The binder covers a patch of a bacterial SnoaL-like domain-containing protein made up of a helix face, a short stretch of strand and several loops, two of them with exposed glycines. The structures and effects described here come from computational prediction, and real binding may differ.

Target sequence: MLSLQELSDRVEIQDLIARYAHAIDDQDWDALDRVFTEDAVIDYTELGGAKGSRAETKRYLAEAMPSFSAFQHLSTTTRLDLDGDRAKARTILFNPMVMQHEGEERVFFIGLWYCDDLVRTPEGWRIAHRREQKCWSYNAPAGLLP

Starting binder, 92 residues: MKSTKKAEKTREYMRSPEGKKIVKELKKELKKLKKEEDDPYPELAFLIINALDEEDDEALRSKLKFLEEEEGEPSKPDYKVIQLLRKLLKEN

Backbone model:
Amino acid sequence: MLSLQELSDRVEIQDLIARYAHAIDDQDWDALDRVFTEDAVIDYTELGGAKGSRAETKRYLAEAMPSFSAFQHLSTTTRLDLDGDRAKARTILFNPMVMQHEGEERVFFIGLWYCDDLVRTPEGWRIAHRREQKCWSYNAPAGLLP
Amino acid sequence: MKSTKKAEKTREYMRSPEGKKIVKELKKELKKLKKEEDDPYPELAFLIINALDEEDDEALRSKLKFLEEEEGEPSKPDYKVIQLLRKLLKEN
Repeated sequence: MLSLQELSDRVEIQDLIARYAHAIDDQDWDALDRVFTEDAVIDYTELGGAKGSRAETKRYLAEAMPSFSAFQHLSTTTRLDLDGDRAKARTILFNPMVMQHEGEERVFFIGLWYCDDLVRTPEGWRIAHRREQKCWSYNAPAGLLP
Repeated sequence: MKSTKKAEKTREYMRSPEGKKIVKELKKELKKLKKEEDDPYPELAFLIINALDEEDDEALRSKLKFLEEEEGEPSKPDYKVIQLLRKLLKEN
């Protein structure tokens, strides 16, 4: 049986994971300050993206994401291992994306996991380490993904 | 479709013989950059190539500014990309 603290923690972490997806889809980069610790390591390299701190990631996303005309980050099914003030999460992401490519609108899809280490801070739960783990892609422009 | 006088001048220059030569050299350098294992931004190289193909002045200027702010070391592969983008967009 989950304690009230454990239940609260699980709900808060699910809200945090949703907050990331909406921050990206809304291109609200400052909302990431309520997702990641300041000194977080965010590693998008398995999908060809950047690796860096929260600040570096915000700068990169602000430059890279407008190159796509539409996208949704459907964060689903999270496996959460809670341990006091720390947690590990593995979240399935389904990611339709759209861009203009070779004079036409290209719709493509990426399937991946977010592998997260989380910590409880005075301001709430935050992600301290995130790595993307690639699962599949479909119809991506040649050269976009590794 | 949003077009400005600056964007129109960029597209016109890119289609000129001189501009086409610069675009070709840019793509060559960007493809080299994408193949380097220690490239911190492999997706960005693809996005710049795509912006060249779409003749997207705004995107090219944004990516130039980003590269200038992130790195300026002459020995890095992106330094030559920066110089070629400046030439293409007529920036100093």

The binder's third helix runs across this patch. Its E43 hydrogen-bonds to the target's G48 and Y60, its F46 lies among target M99, H101, P141, G143 and L144, and its N50 and E54 reach the target's Q100–G103 stretch. From the fourth helix, binder S62, K63 and F66 meet the target helix around E63. Each candidate is compared with the parent sequence, meaning the best design so far, initially the starting binder.

The L47M+S62D variant shows essentially unchanged predicted binding. Binder M47 keeps leucine's contacts with target S67 and F68 and trades A64 for M99. Binder D62 loses serine's hydrogen bond to target E63, as expected of two acids, but binder Y41 picks one up with the same glutamate. The gains and losses appear to cancel, and the parent sequence stays.

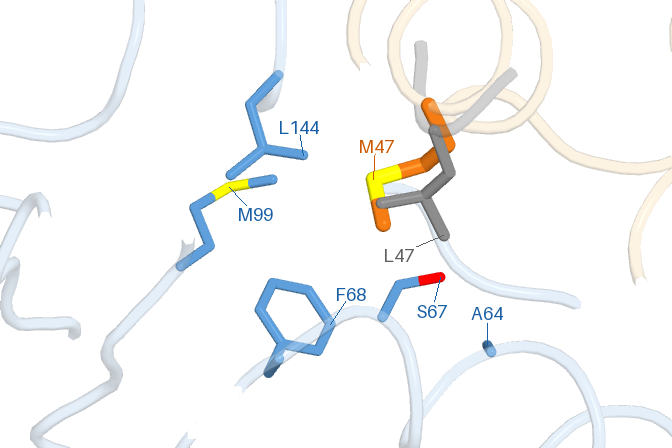
L47M beside target A64, S67, F68 and M99, with the old side chain gray, the new one orange and target residues blue. Here and below, any dashes link polar atoms that lie close in one sampled model; a bond that most other predictions lack is treated as absent in the text.

With L44W+F66Y, the binder is expected to bind much less tightly. Binder Y66 rests on target Y60 and E63 as phenylalanine did, while W44 loses leucine's faint contact with them. Binder P42 and the E43 backbone let go of target G48, so the added bulk may shift the third helix. Neither replacement is kept.

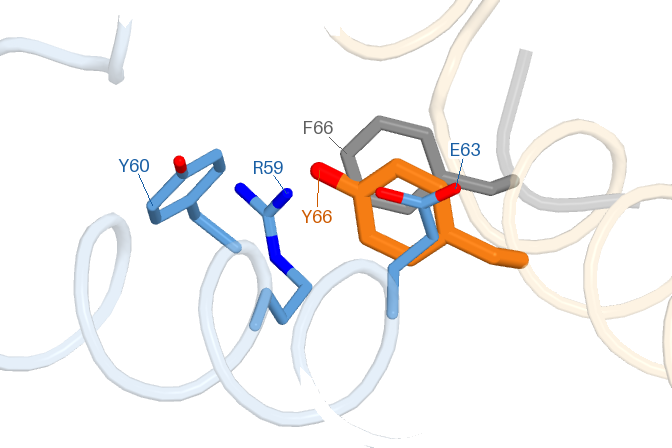
F66Y beside target R59, Y60 and E63.

Here's the takeaway for E43S+F46W: predicted binding deteriorates sharply. Binder W46 keeps phenylalanine's partners and adds a hydrogen bond to the target A142 backbone. The short S43, however, loses the hydrogen bonds to target G48 and Y60 and no longer reaches L144. Either lost reach or an oversized ring could be responsible, and both are dropped.

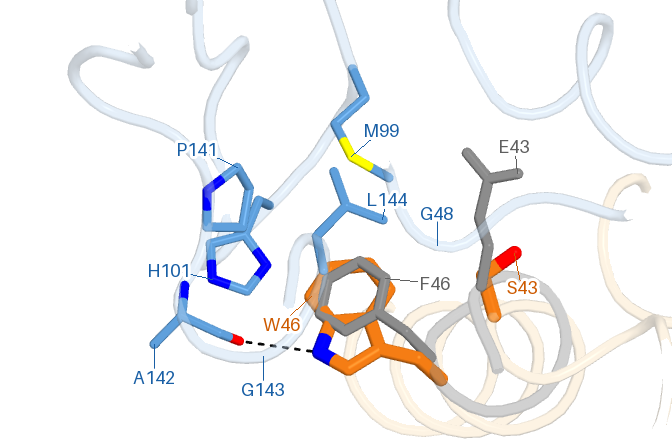
F46W and E43S among target G48, M99, H101, A142 and L144.

The F46K+E54H+S62R variant shows far poorer predicted binding, and it cannot be placed reliably on the target. Lysine puts a charge where binder F46 lay against target M99, P141 and L144, a plausible cost. The other replacements alter hydrogen-bond partners of the target's E102–G103 backbone and E63, so the cause remains open. The parent sequence stands.

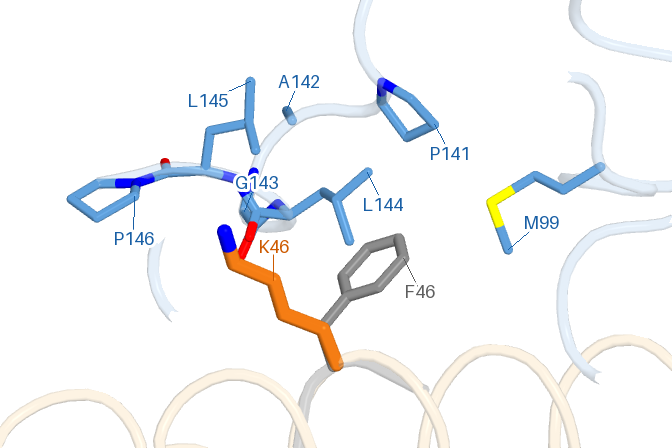
F46K laid onto the parent's pose, near target M99, P141 and L144.

With F46S+E70A, the binder is expected to bind far more weakly, and its position becomes uncertain. Binder E70 has no persistent target contact in the parent, so suspicion falls on serine, which is too small and polar to cover the surface beneath F46. The pair is discarded.

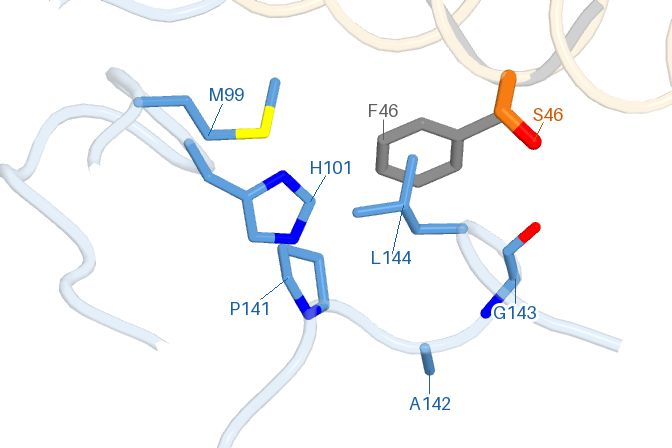
F46S laid onto the parent's pose, near target M99, H101 and L144.

For K34R+P42K+F46L, predicted binding deteriorates severely, with no dependable binding arrangement. Leucine keeps binder position 46 nonpolar but lacks the flat ring. Binder K34, in the second helix, and P42 previously touched target G143 and G48, so both glycine loops face altered partners too. None of these replacements carries forward.

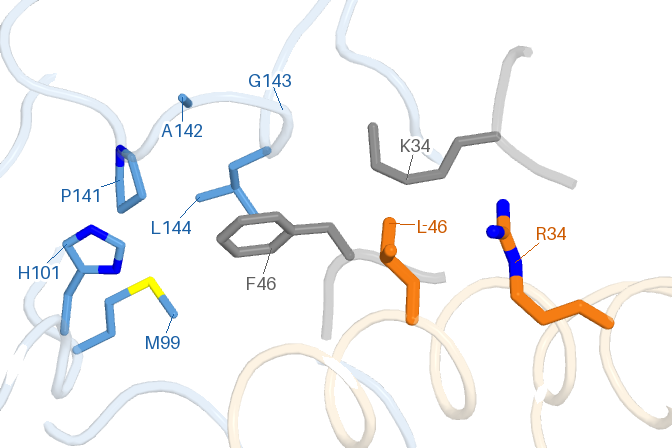
F46L and K34R near target M99, H101, P141 and G143.

The F46I+E54T variant shows much poorer predicted binding and no well-defined position on the target. Both new residues branch close to the backbone, which tends to suit helices poorly. Isoleucine may also cover less than binder F46, and threonine may fall short of the target loop that E54 reached. Both are set aside.

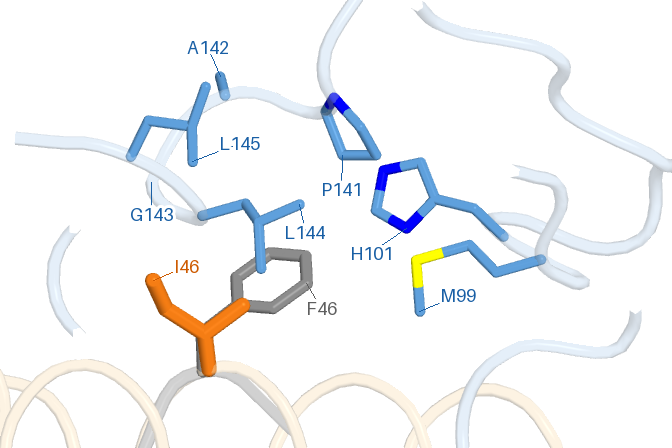
F46I laid onto the parent's pose, near target M99, H101, P141 and L144.

With F46L+N50S+F66L, the binder is expected to bind far less tightly. No trustworthy complex emerges to explain it, but every replacement shrinks a contacting side chain: the rings over target M99 and Y60, and the asparagine bonded to target Q100 and H101. The parent sequence is retained.

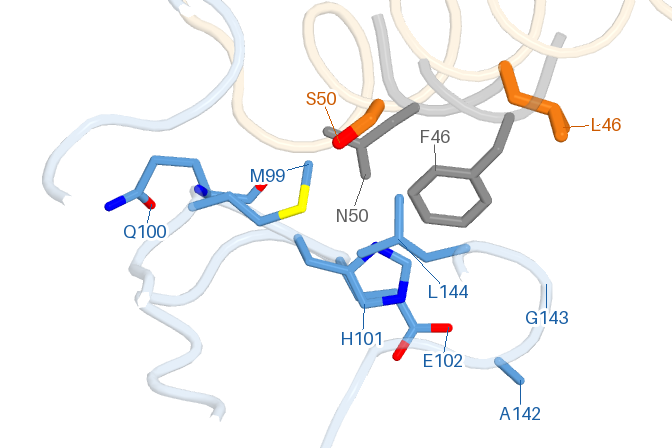
F46L and N50S laid onto the parent's pose, near target M99, Q100 and H101.

The takeaway for L47Y+K63R is that predicted binding falls steeply, leaving the placement unresolved. Tyrosine may crowd the space between target A64, S67 and F68 that accepts leucine or methionine. Arginine keeps the charge of binder K63, but may not reproduce its salt bridge to target E63 and hydrogen bond to S67. Neither is adopted.

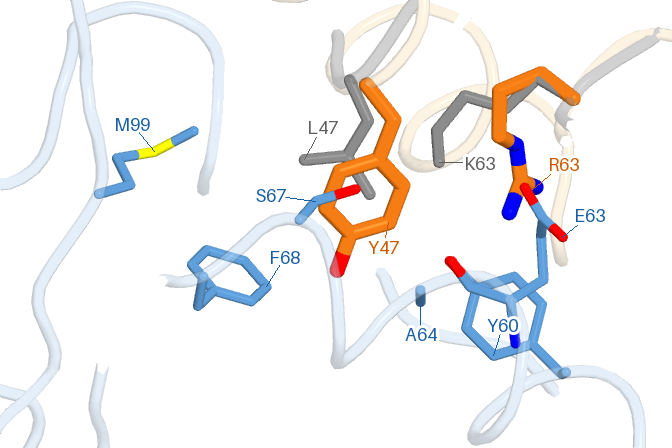
L47Y and K63R laid onto the parent's pose, near target E63, A64, S67 and F68.

The P42L+L44V variant shows far poorer predicted binding, without a reliable complex. Binder P42 sits against target G48 at the start of the third helix, a place where proline often fits well, while L44 only grazes target Y60 and E63. A change in how that helix begins is one possible explanation. The parent sequence remains.

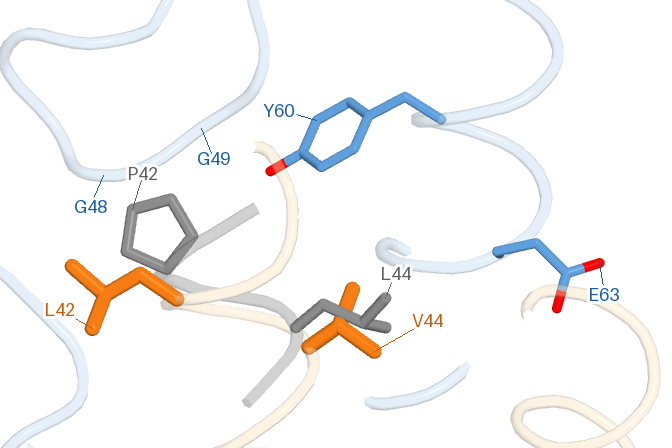
P42L and L44V near target G48, G49, Y60 and E63.

With P40V+F66M, the binder is expected to bind much more weakly. Binder M66 keeps target E63 but loses Y60, and V40, in the loop before the third helix, gives up proline's slight contact with target G49 and A50. Binder P42 and K34 also leave target G48 and G143, suggesting a wider shift. Both replacements are dropped.

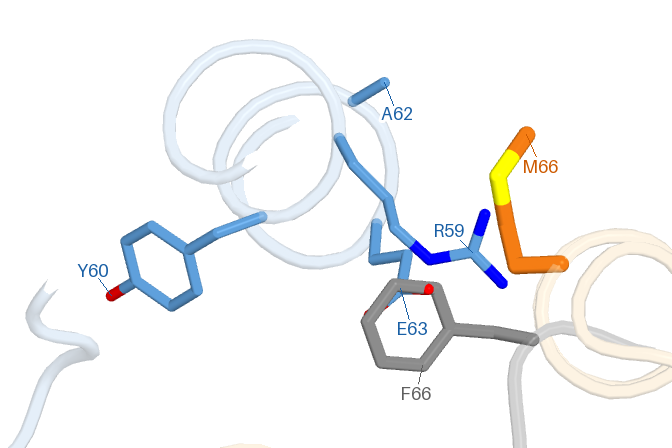
F66M beside target R59, Y60 and E63.

For K34W+F46H, predicted binding deteriorates greatly, and the binder has no clear placement. Histidine keeps a ring at binder position 46, but a smaller, more polar one. Tryptophan replaces the lysine bonded to the target G143 backbone and could crowd that loop. Their effects cannot be separated, and neither is kept.

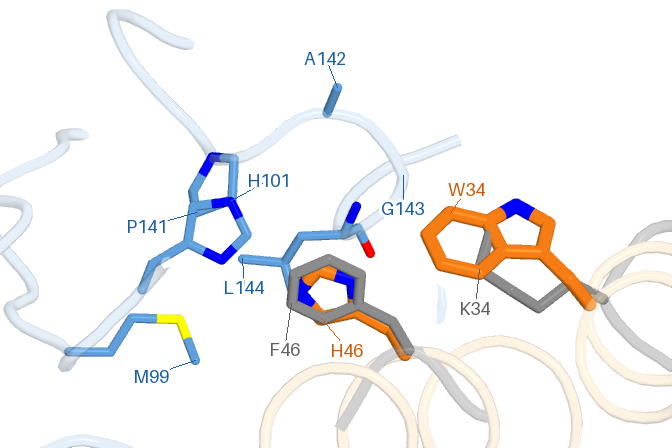
F46H and K34W laid onto the parent's pose, near target M99, H101 and G143.

The K34Q+N50F+F66W variant shows much poorer predicted binding, with its position on the target in doubt. Phenylalanine cannot make the side-chain hydrogen bonds that binder N50 offers to target Q100 and H101. That loss could matter, as could the larger ring at binder 66 or the shorter, neutral residue at 34. The parent sequence stays.

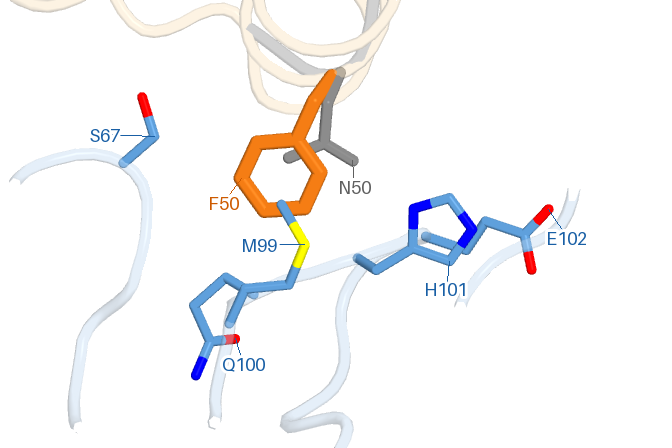
N50F laid onto the parent's pose, near target M99, Q100 and H101.

With L44N+L47F, the binder is expected to bind far less tightly, and no convincing complex forms. Like tyrosine, phenylalanine at binder 47 may fit poorly against target A64, S67 and F68. Asparagine at the lightly contacting position 44 could instead weaken the binder's own helix. The pair is discarded.

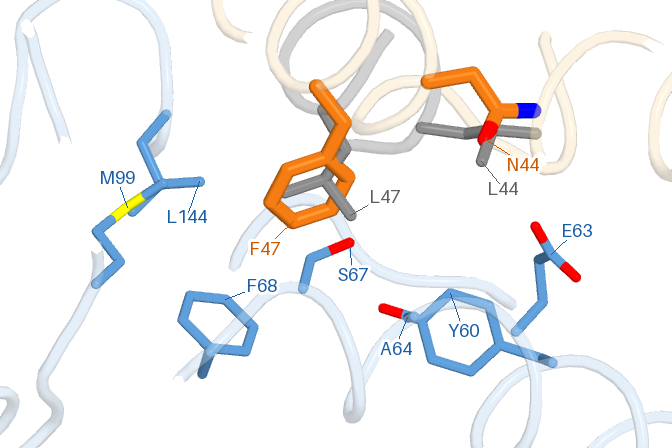
L47F and L44N near target Y60, A64, S67 and F68.

The takeaway for P42E+F46Q+N50W is a steep decline in predicted binding, with no reliable placement. The candidate puts an acid at the binder position facing target G48, a polar amide where F46 covered nonpolar surface, and a bulky ring where N50 made hydrogen bonds. Any of these could contribute, and none carries forward.

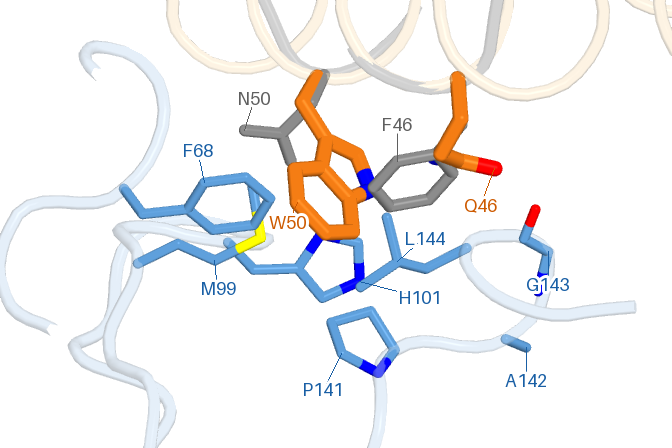
F46Q and N50W laid onto the parent's pose, near target M99, H101 and L144.

The E43M+A59S variant shows better predicted binding. Binder M43 gives up the hydrogen bond to target Y60 but keeps the backbone bond to G48 and the contact with L144, where a long uncharged chain plausibly fits better than an acid. Binder S59, in the fourth helix, brushes target E63 and S67, which alanine did not. Target R59 now meets binder F66 and forms a salt bridge with binder E69. The replacements share the credit, and this candidate becomes the parent sequence.

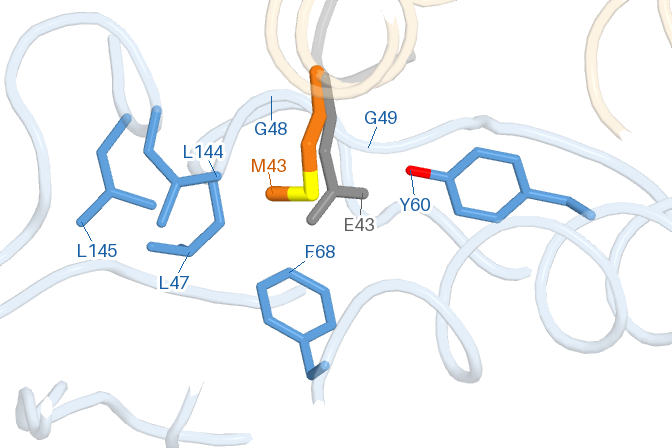
E43M among target G48, Y60, F68 and L144.

With R11I+A45S+E73D, the binder is expected to bind more tightly. These positions lie in the binder's first helix, third helix and a loop, and none holds a steady target contact before or after. The contacts do not explain the gain, though an effect on the binder's fold is possible. All three join the parent sequence.

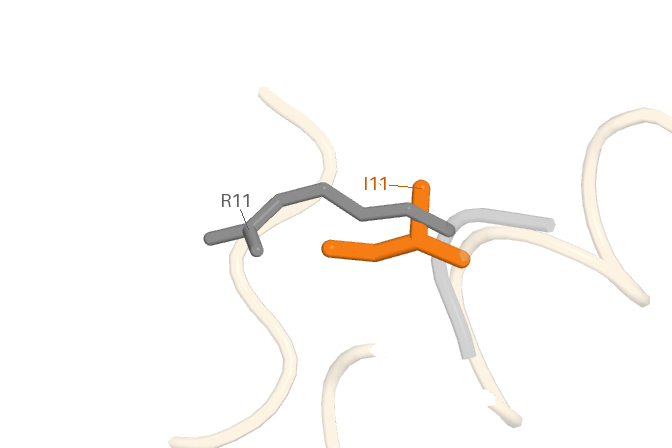
R11I, with no target residue close enough to be drawn.

Here's the takeaway for E54Q+K76S: predicted binding holds roughly steady. Binder Q54 exchanges glutamate's hydrogen bonds to the target E102 and G103 backbone for one to the Q100 backbone, a switch that suits an amide able to donate. Binder position 76 stays clear of the target, and the salt bridge from binder E69 to target R59 disappears. The parent sequence is unchanged.

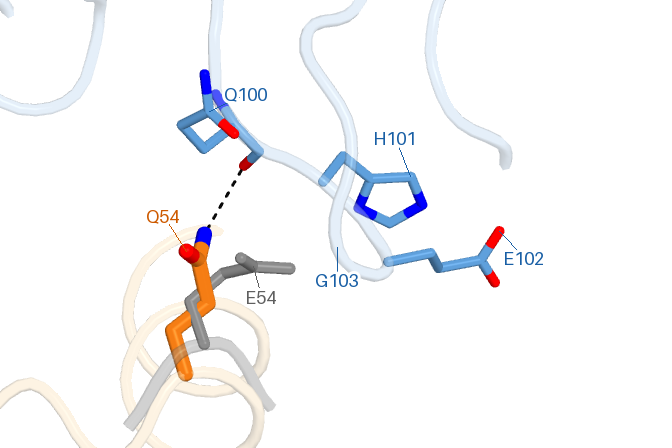
E54Q beside target Q100, H101, E102 and G103.

The K34I+E54Q+E55G variant shows about the same predicted binding. Binder Q54 again bonds to the target Q100 backbone, and loop position 55 has no lasting contact either way. Binder I34 loses lysine's hydrogen bond to target G143 and merely grazes it, which suggests that bond is dispensable. These replacements are not taken up.

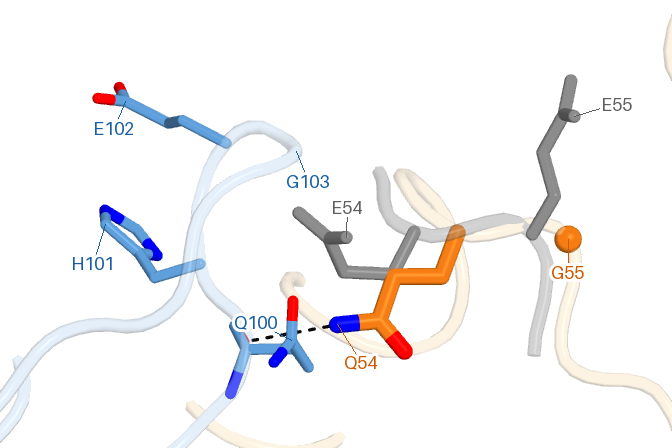
E54Q and E55G near target Q100, H101, E102 and G103.

The best design carries R11I+E43M+A45S+A59S+E73D. It is predicted to bind far better than the starting binder, with a confidently modelled interface.

Final sequence: MKSTKKAEKTIEYMRSPEGKKIVKELKKELKKLKKEEDDPYPMLSFLIINALDEEDDESLRSKLKFLEEEEGDPSKPDYKVIQLLRKLLKEN

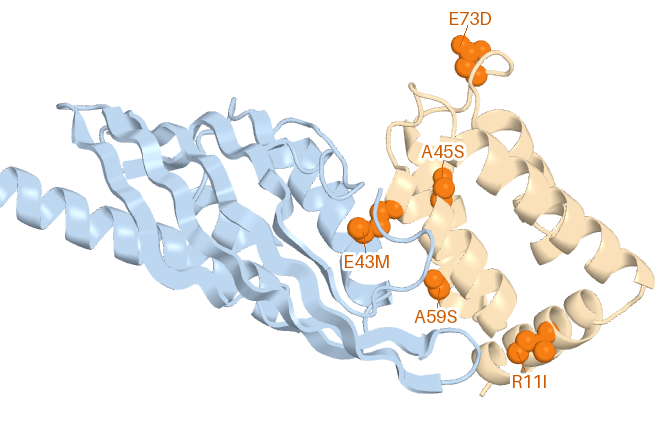
The final complex, with the target pale blue, the binder pale orange and side chains that differ from the start as orange spheres.

The predictions favor a binder whose third helix carries the central contacts. They favor phenylalanine at binder 46, against target M99, H101, P141, G143 and L144. Every candidate replacing it fares far worse in prediction, although each also changes something else. Binder 43 appears to suit a long nonpolar chain such as methionine, touching target F68 and L144 while its backbone bonds to G48, with binder P42 alongside. Binder 47 accepts leucine or methionine, and binder 50 is best left as asparagine facing target Q100 and H101.

On the fourth helix, the favored arrangement has binder K63 paired with target E63, binder F66 over target R59, Y60 and E63, and binder E69 and E70 forming salt bridges with target R59. The edges look more forgiving, with glutamate or glutamine tolerated at binder 54, lysine or isoleucine at 34, and serine or aspartate at 62. The changes to approach with caution are aromatic rings at binder 47 or 50, any replacement of F46 or F66, and disturbance of P40, P42 or L44 around the start of the third helix, bearing in mind that all were tested only in combination.